# Fitting an antibody to a polar sheet on EsaM

A protein surface that mixes charged, polar and hydrophobic groups poses an awkward chemical problem. Covering the hydrophobic parts is favorable, but each polar group that loses its water needs a new partner. The site on our target, EsaM from Pseudomonadota, is such a surface: a set of strands and adjoining loops where acids and arginines lie among small residues and aromatic rings.

Our binder is an antibody Fv with a heavy chain (HC) and a light chain (LC). All structures and outcomes here are computed by a prediction model rather than measured, and real binding may differ.

Target sequence: MDLQWQRQTELWLRLMGASPQPSANSLTLNRGRDRVFLEQDQGRARLTLARSLPVPQRQPTLLRLLQLLQPEAGGGIPLRTWLAGDALWISAAAPPDSGAEQWTELARRQRRLLDRVMENPNENGQ

Starting Fv: VH: QVQLVQSGAEVKKPGASVKVSCKAFGYTFTDSTIHWVRQAPGQGLEWVGWILPSRSYTNYAQKFQGRVTMTRDTSISTAYMELSRLRSDDTAVYYCAREGMQGFRLDIWGQGTMVTVSS VL: DIQMTQSPSSVSASVGDRVTIACRASESISDDLNWYQQRPGKAPQLLIYAASNLESGVPSRFSGSGSGTDFTLTINSLQPEDFATYYCQQSTYVHTTFGGGTKLEIK

This is the structural model for those sequences.
């Protein structure tokens, strides 16, 4: 186990308010309705969030999220989103050489994005 | 119809290993986490661990860490639990169960597989 | 791991009775609590998820309540098929844990 990865994952768990668990190439925690995955993917951390949605909300939420993730408009990190099971999934690689604080912020951004598209399903820009 | 069908009963000697299978029907196998839960005769439910088949992510209860391995074969929609270095107190019915993300509830259970460890 | 304590361990009741079963968590789990029914010789079946949500197909005589550390399962107007063992389960953490069970027996 890479000692730097171990140190950063231990800090990440603390920043996320999670119980201690053994460091590994992938870690999982629950945050309310959300399940958050941290994995080491080709030398980088990858943050994935899954949120359960009622059946009628799945497709509309996915479509609104895809509209907000246009990479040309944001110049941002490539995000992937999809439906699987009863959940909507969002995944992104963290920046190279990033650590627990950047991973926590990416997880928070993913959650805030989902919250935003769900809060105002029938309002323009809300 | 959604269901989980498990392999048949096993009788093992102490020190051996057992591998139980759990085949999924009626839903996309890779979409949902599969849990393994055991129940010794006359006892309650004890969580063993889970696997997310799409990425082979696993989490094991501390008690089983180092003795349990959970795997899957997505081509046949089947999850596996292997428990090594068996001892008599591993005698139990082993269930697989599907997790729904809403409440992280175990909404579909296999029929159970009796594993008997005796000398 | 979070310890889940169920009480009572067993209860005797008659058809038509109202029964309550308690589950206590060793630390706050918000409403992340599920209830299961297990009839003899059968796999468990989900009854209630997230403390108070009735799973589809479960009779309305079952209800759940509570948050934080103290939870109850209530069965109104007990039926013959309700004689079973009941388990609570916390799902706040990925290392989920079950209560010890409550056996409901016919009086």
């Amino acid at each position: 186990m890479d000692l730097q990865w171990q140190r950063q994952t231990e800090l990440w768990l603390r920043l996320m308010g999670a119980s201690p668990q053994p460091s590994a190439n992938s870690l999982t925690l629950n945050r309310g309705r959300d399940r958050v995955f941290l994995e080491q993917d080709q030398g980088r951390a990858r943050l994935t969030l899954a949120r359960s949605l009622p059946v009628p909300q799945r497709q509309p939420t996915l479509l609104r999220l895809l509209q907000l993730l246009q990479p040309e408009a944001g110049g941002g990190i490539p995000l992937r989103t999809w439906l699987a099971g009863d959940a909507l999934w969002i995944s992104a690689a963290a920046p190279p050489d990033s650590g627990a604080e950047q991973w926590t912020e990416l997880a928070r951004r993913q959650r805030r994005l989902l919250d935003r598209v769900m809060e105002n399903p029938n309002e323009n820009g809300q | 119809q959604v269901q989980l069908v498990q392999s048949g009963a096993e009788v093992k000697k102490p020190g051996a290993s057992v591998k139980v299978s759990c085949k999924a029907f009626g839903y996309t196998f890779t979409d949902s986490t599969i849990h393994w839960v055991r129940q010794a005769p006359g006892q309650g439910l004890e969580w063993v661990g889970w696997i997310l088949p799409s990425r082979s992510y696993t989490n094991y209860a501390q008690k089983f860490q180092g003795r349990v391995t959970m795997t899957r074969d997505t081509s046949i929609s089947t999850a596996y639990m292997e428990l090594s270095r068996l001892r008599s107190d591993d005698t139990a019915v082993y269930y697989c169960a599907r997790e729904g993300m809403q409440g992280f509830r175990l909404d579909i259970w296999g029929q159970g597989t009796m594993v008997t460890v005796s000398s | 791991d979070i310890q889940m304590t169920q009480s009572p361990s067993s209860v005797s009741a008659s058809v038509g009775d109202r029964v309550t079963i308690a589950c206590r968590a060793s630390e706050s789990i918000s409403d992340d609590l599920n209830w299961y029914q297990q009839r003899p010789g059968k796999a468990p079946q989900l009854l209630i998820y997230a403390a108070s949500n009735l799973e589809s197909g479960v009779p309305s005589r079952f209800s759940g309540s509570g948050s934080g550390t103290d939870f109850t399962l209530t069965i109104n107007s007990l039926q013959p098929e309700d004689f079973a063992t009941y388990y609570c389960q916390q799902s706040t953490y990925v290392h989920t844990t079950f209560g010890g069970g409550t056996k409901l027996e016919i009086k």

Numbering runs sequentially along each chain, without an antibody numbering scheme. In the starting model, CDR-H2 lies across target S26, T28, F37 and E39, while CDR-H1 meets target A84 and G85. CDR-H3 stretches from target N30 and R35 to D86 and A87, and CDR-L3 follows the target strand from T28 to N30.

Each candidate makes one mutation in the incumbent, the best design so far.

## 1. HC F104R

HC F104, in CDR-H3, rests against target N30 and R35. This candidate replaces its aromatic ring with the long, positively charged side chain of arginine.

In the mutant, predicted target binding is greatly diminished, and the starting design remains the incumbent. The model cannot place the antibody reliably, so there are no new contacts to read. Perhaps the broad guanidinium group is hard to accommodate beside target R35, though this result cannot separate shape from charge.

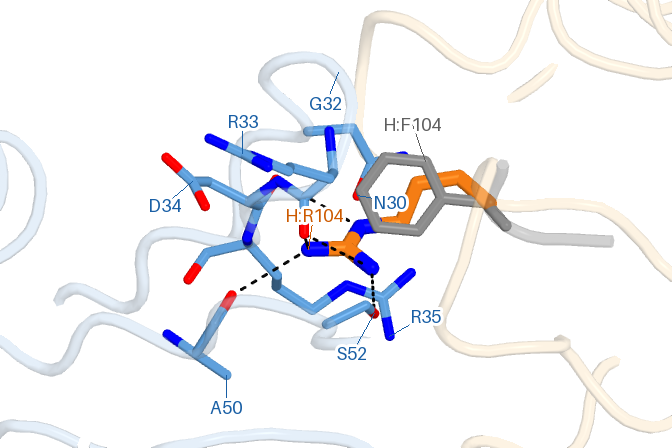
HC F104R near target N30, R33 and R35, with the old side chain gray, the new one orange and target residues blue. The close-ups each come from a single predicted structure, whose polar contacts are dashed; some don't hold up in repeat predictions, and the text doesn't count them.

## 2. HC M101Y

HC M101, also in CDR-H3, contacts target A50, S52, D86 and A87, and its backbone hydrogen-bonds to D86. Here it becomes tyrosine.

Relative to the incumbent, M101Y is predicted to strongly disfavor complex formation, so methionine stays. No dependable bound arrangement emerges. A flexible methionine can bend to follow a surface of small residues, whereas a rigid phenol ring probably demands more room than is available.

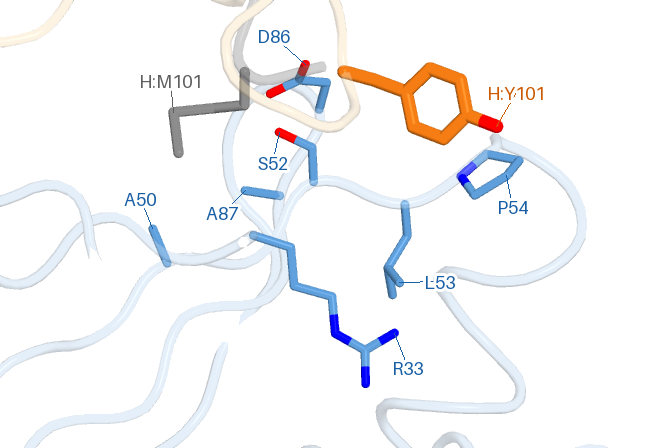
HC M101Y beside target A50, S52, D86 and A87.

## 3. HC Y57I

In CDR-H2, HC Y57 lies against target S26 and E39 and makes a hydrogen bond to E39. The mutation substitutes isoleucine, a shorter, branched hydrocarbon.

Given Y57I, the model expects much improved binding, and this candidate becomes the incumbent. HC I57 gives up the hydrogen bond but keeps both neighbors and adds target F37. Elsewhere, HC R55 now sits near target R46, a pairing of like charges.

The likely gain is hydrophobic contact with the target's phenyl ring. A surface hydrogen bond can be cheap to lose, because water readily replaces it.

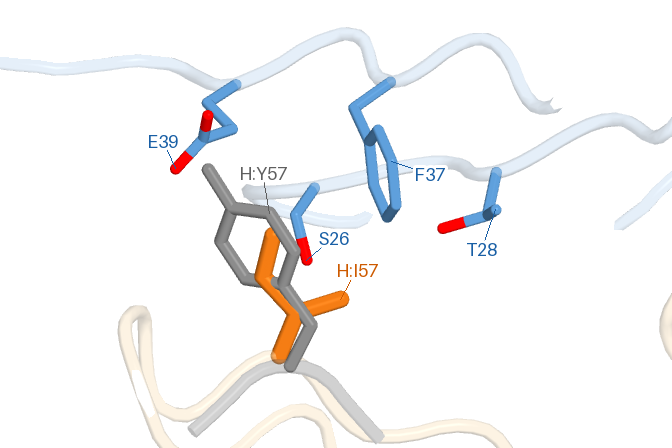
HC Y57I with target S26, T28, F37 and E39.

## 4. LC S91Y

LC S91, in CDR-L3, hydrogen-bonds to target N30 through its backbone. Its small side chain now grows into tyrosine.

For this mutant, computed binding is sharply reduced, and serine is retained. The antibody adopts a different pose, in which LC Y91 has no bond to target N30 and only grazes target R111. The ring probably does not fit the original arrangement. Even a backbone contact depends on there being space for the attached side chain.

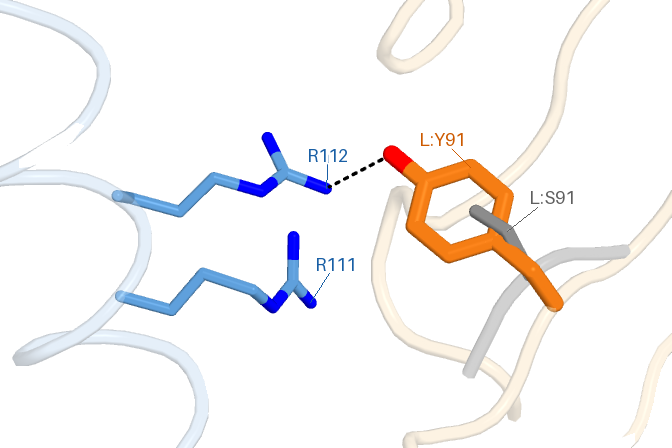
LC S91Y near target R111 and R112, with the old binder laid onto the new pose.

## 5. HC E99H

HC E99, in CDR-H3, forms a salt bridge with target R35. This candidate puts histidine in its place.

Compared with the incumbent, E99H seems in the model to make complex formation far less favorable, and it is dropped. The prediction settles on no trustworthy pose. Histidine is mostly uncharged near neutral pH, so it presumably cannot offer the arginine what glutamate does: a negative charge at a suitable distance.

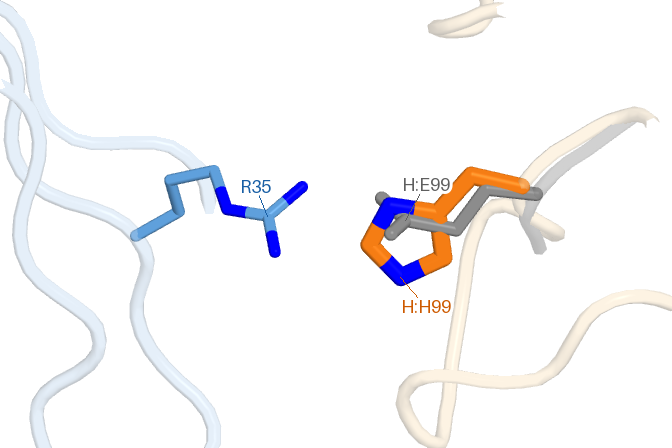
HC E99H and target R35, with the variant laid onto the earlier design's pose.

## 6. HC S32Y

HC S32, in CDR-H1, has no consistent contact with the target. The mutation installs tyrosine.

With S32Y, the model expects improved binding, and the mutation joins HC Y57I in the incumbent. HC Y32 reaches target G85 and D86. Glycine leaves the backbone exposed, giving a ring a surface to lie against. Extra coverage of this loop may explain the gain, although its value could depend on what neighboring binder residues already supply.

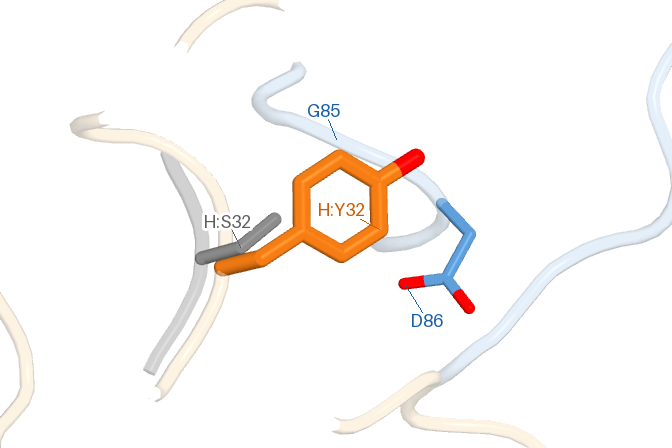
HC S32Y beside target G85 and D86.

## 7. HC G100Q

HC G100, in CDR-H3, only brushes target D86. Changing it to glutamine adds a polar side chain where there was none.

The mutant shows enhanced predicted binding and becomes the incumbent. HC Q100 settles against target D86, while HC M101 stops packing against that residue. HC Q102 regains the backbone hydrogen bond to D86 seen in the starting model.

Replacing glycine also restricts the backbone, which may lower the cost of ordering the loop. Because several contacts shift together, none can take sole credit.

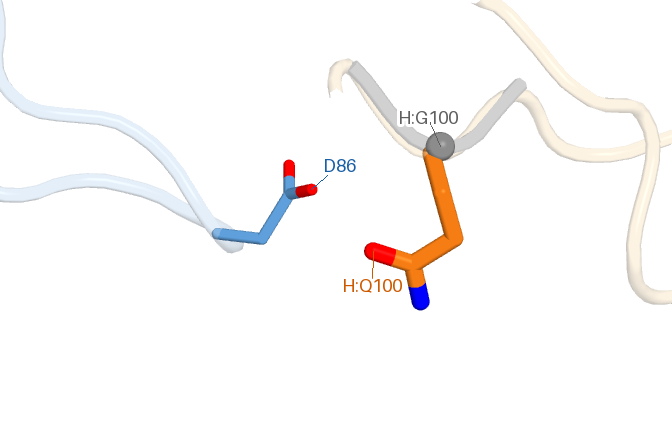
HC G100Q next to target D86.

## 8. LC T92A

LC T92, in CDR-L3, makes only glancing contact with target N30. Alanine removes its hydroxyl group and its branching.

Relative to the incumbent, T92A appears to leave modelled complex formation essentially unaffected, so threonine stays. LC A92 is just as marginal a neighbor of target N30, which suggests that the deleted atoms contribute little.

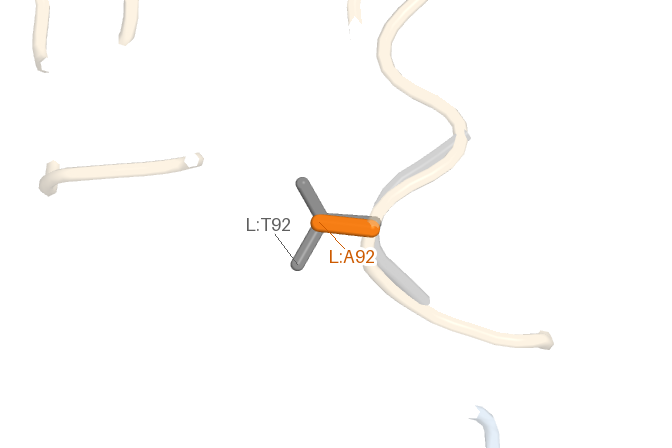
LC T92A, with no target residue close enough to be drawn.

## 9. LC T92Y

The same LC T92, at the fringe of target N30, now becomes a much larger tyrosine.

Given T92Y, the model expects roughly unaltered binding, and the incumbent stands. The ring still only skims target N30, so this side chain probably lies outside the close-fitting interface. HC Q100 loses its packing against target D86 at no evident cost, a hint that this contact alone does not explain the benefit of glutamine.

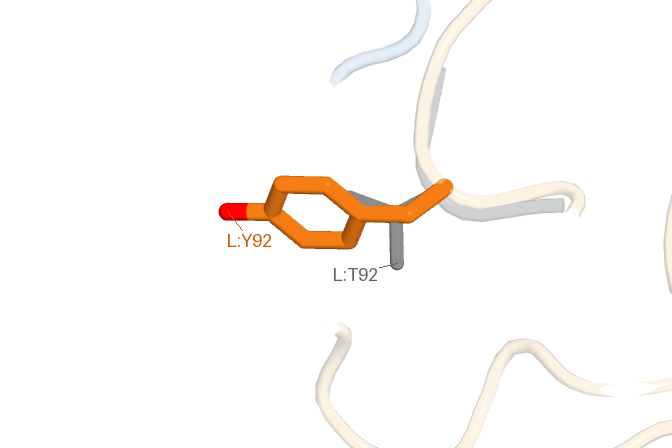
LC T92Y, with no target residue near enough to appear.

## 10. HC Y32L

In the incumbent, HC Y32 leans on target G85 but no longer on D86. This candidate exchanges it for leucine.

Predicted target binding is preserved in the mutant, and tyrosine is kept. HC L32 covers target G85 too, so that contact apparently needs neither an aromatic ring nor a hydroxyl group.

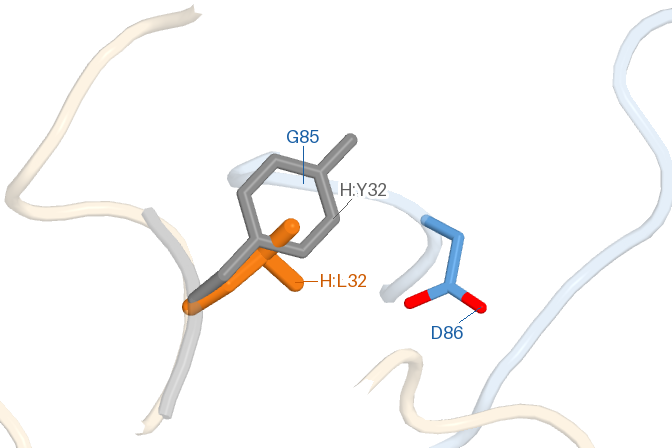
HC Y32L beside target G85 and D86.

## 11. LC S91A

We return to LC S91 and its backbone hydrogen bond to target N30, this time substituting alanine.

Against the incumbent, S91A makes little difference to predicted complex formation and is not adopted. LC A91 keeps the bond, which does not use the serine hydroxyl. Taken with the tyrosine result, this suggests that small size is what matters here.

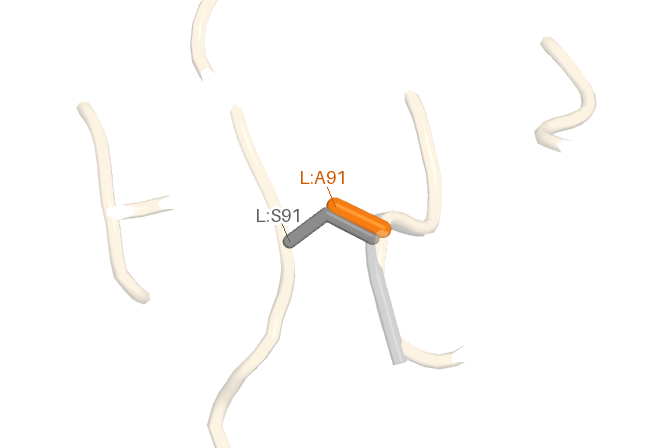
LC S91A, with no target residue within drawing range.

## 12. HC E99D

HC E99, the salt-bridge partner of target R35, becomes aspartate, which has the same charge and one less methylene group.

With E99D, the model expects greatly diminished binding, so glutamate remains. As with histidine, no reliable complex is found. The shorter side chain probably cannot bring its carboxylate to the arginine without disturbing the loop. A salt bridge requires geometry as well as charge.

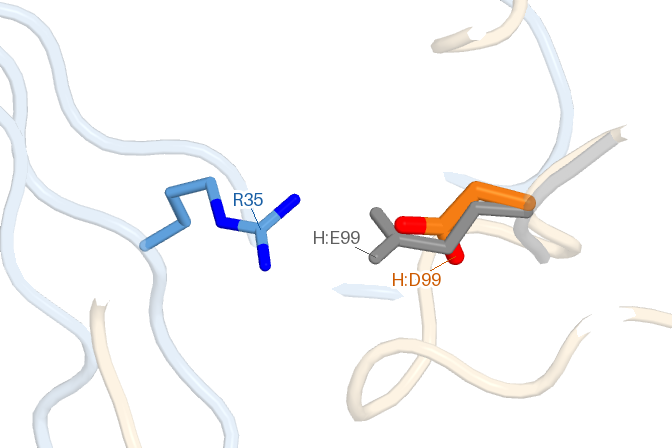
HC E99D and target R35, with the variant superimposed on the earlier design's pose.

## 13. HC F104K

HC F104 now contacts target N30, R33 and R35. The mutation introduces a positively charged lysine.

In this mutant, computed binding is about the same, and phenylalanine stays. HC K104 lies along target N30 and R35, loses R33, and hydrogen-bonds to the backbone of target G32.

Its methylene groups plausibly stand in for the ring while its compact amino group finds a polar partner. Positive charge alone therefore cannot explain the poor prediction for arginine. The shape of the charged tip is a likelier cause.

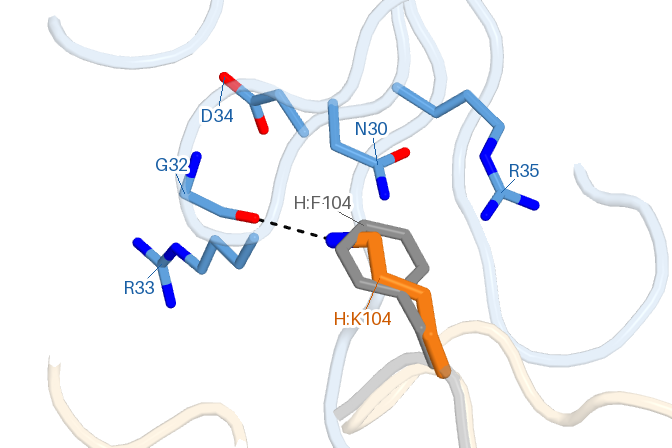
HC F104K among target N30, G32, R33 and R35.

## 14. HC M101L

HC M101 currently touches target A50, S52 and A87, with its backbone bonded to target D86. Leucine offers a similar volume in a branched shape.

Relative to the incumbent, M101L is predicted to leave complex formation about as favorable, and it is not carried forward. HC L101 keeps the backbone bond and target A50, but trades target S52 and A87 for R35 and R51. HC R55 also loses its packing against target E39. Position 101 seems to accept a medium aliphatic side chain in more than one arrangement.

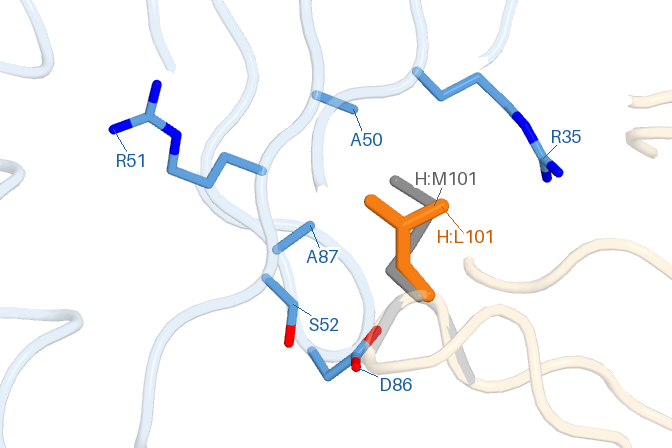
HC M101L with target R35, A50, R51, S52, D86 and A87.

## 15. HC Y32S

HC Y32, resting on target G85, is changed back to the serine of the starting design.

Given Y32S, the model expects essentially unaltered binding, and the incumbent keeps tyrosine. HC S32 again makes no lasting target contact.

The contacts do not fully explain why tyrosine helps in candidate 6 yet is dispensable here. HC G100Q has arrived in between, and the two mutations may support the same target loop in overlapping ways. A mutation's value can depend on its background.

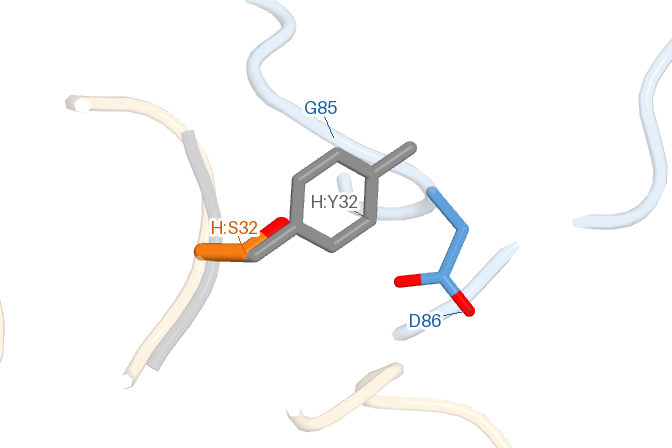
HC Y32S beside target G85 and D86.

## What the predictions favor

The best design overall carries HC Y57I, S32Y and G100Q. Its predicted binding is far better than that of the start, and its interface is modelled with confidence.

Final Fv: VH: QVQLVQSGAEVKKPGASVKVSCKAFGYTFTDYTIHWVRQAPGQGLEWVGWILPSRSITNYAQKFQGRVTMTRDTSISTAYMELSRLRSDDTAVYYCAREQMQGFRLDIWGQGTMVTVSS VL: DIQMTQSPSSVSASVGDRVTIACRASESISDDLNWYQQRPGKAPQLLIYAASNLESGVPSRFSGSGSGTDFTLTINSLQPEDFATYYCQQSTYVHTTFGGGTKLEIK

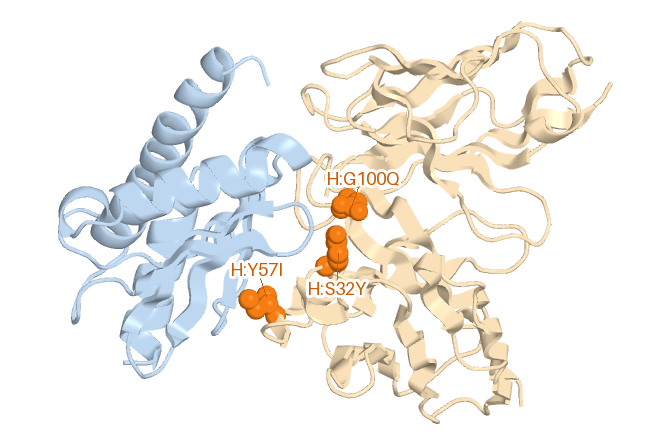
The whole final complex, with the target pale blue, the binder pale orange and the side chains that differ from the start as orange spheres.

Against EsaM, the predictions favor an interface centered on CDR-H3. HC 99 calls for glutamate, with the charge and reach to pair with target R35. HC 101 suits methionine or leucine against target A50, and HC 104 suits phenylalanine or lysine along target N30 and R35. Glutamine is preferred to glycine at HC 100, beside the backbone hydrogen bonds from HC 101 and 102 to target D86.

In CDR-H2, isoleucine is strongly favored over tyrosine at HC 57, probably for its contact with target F37. LC 91 is best kept small, as serine or alanine, with its backbone bonded to target N30. LC 92 tolerates both small and large side chains, as does HC 32 once HC Q100 is present.

The predictions argue against histidine or aspartate at HC 99, arginine at HC 104, and a bulky tyrosine at either HC 101 or LC 91.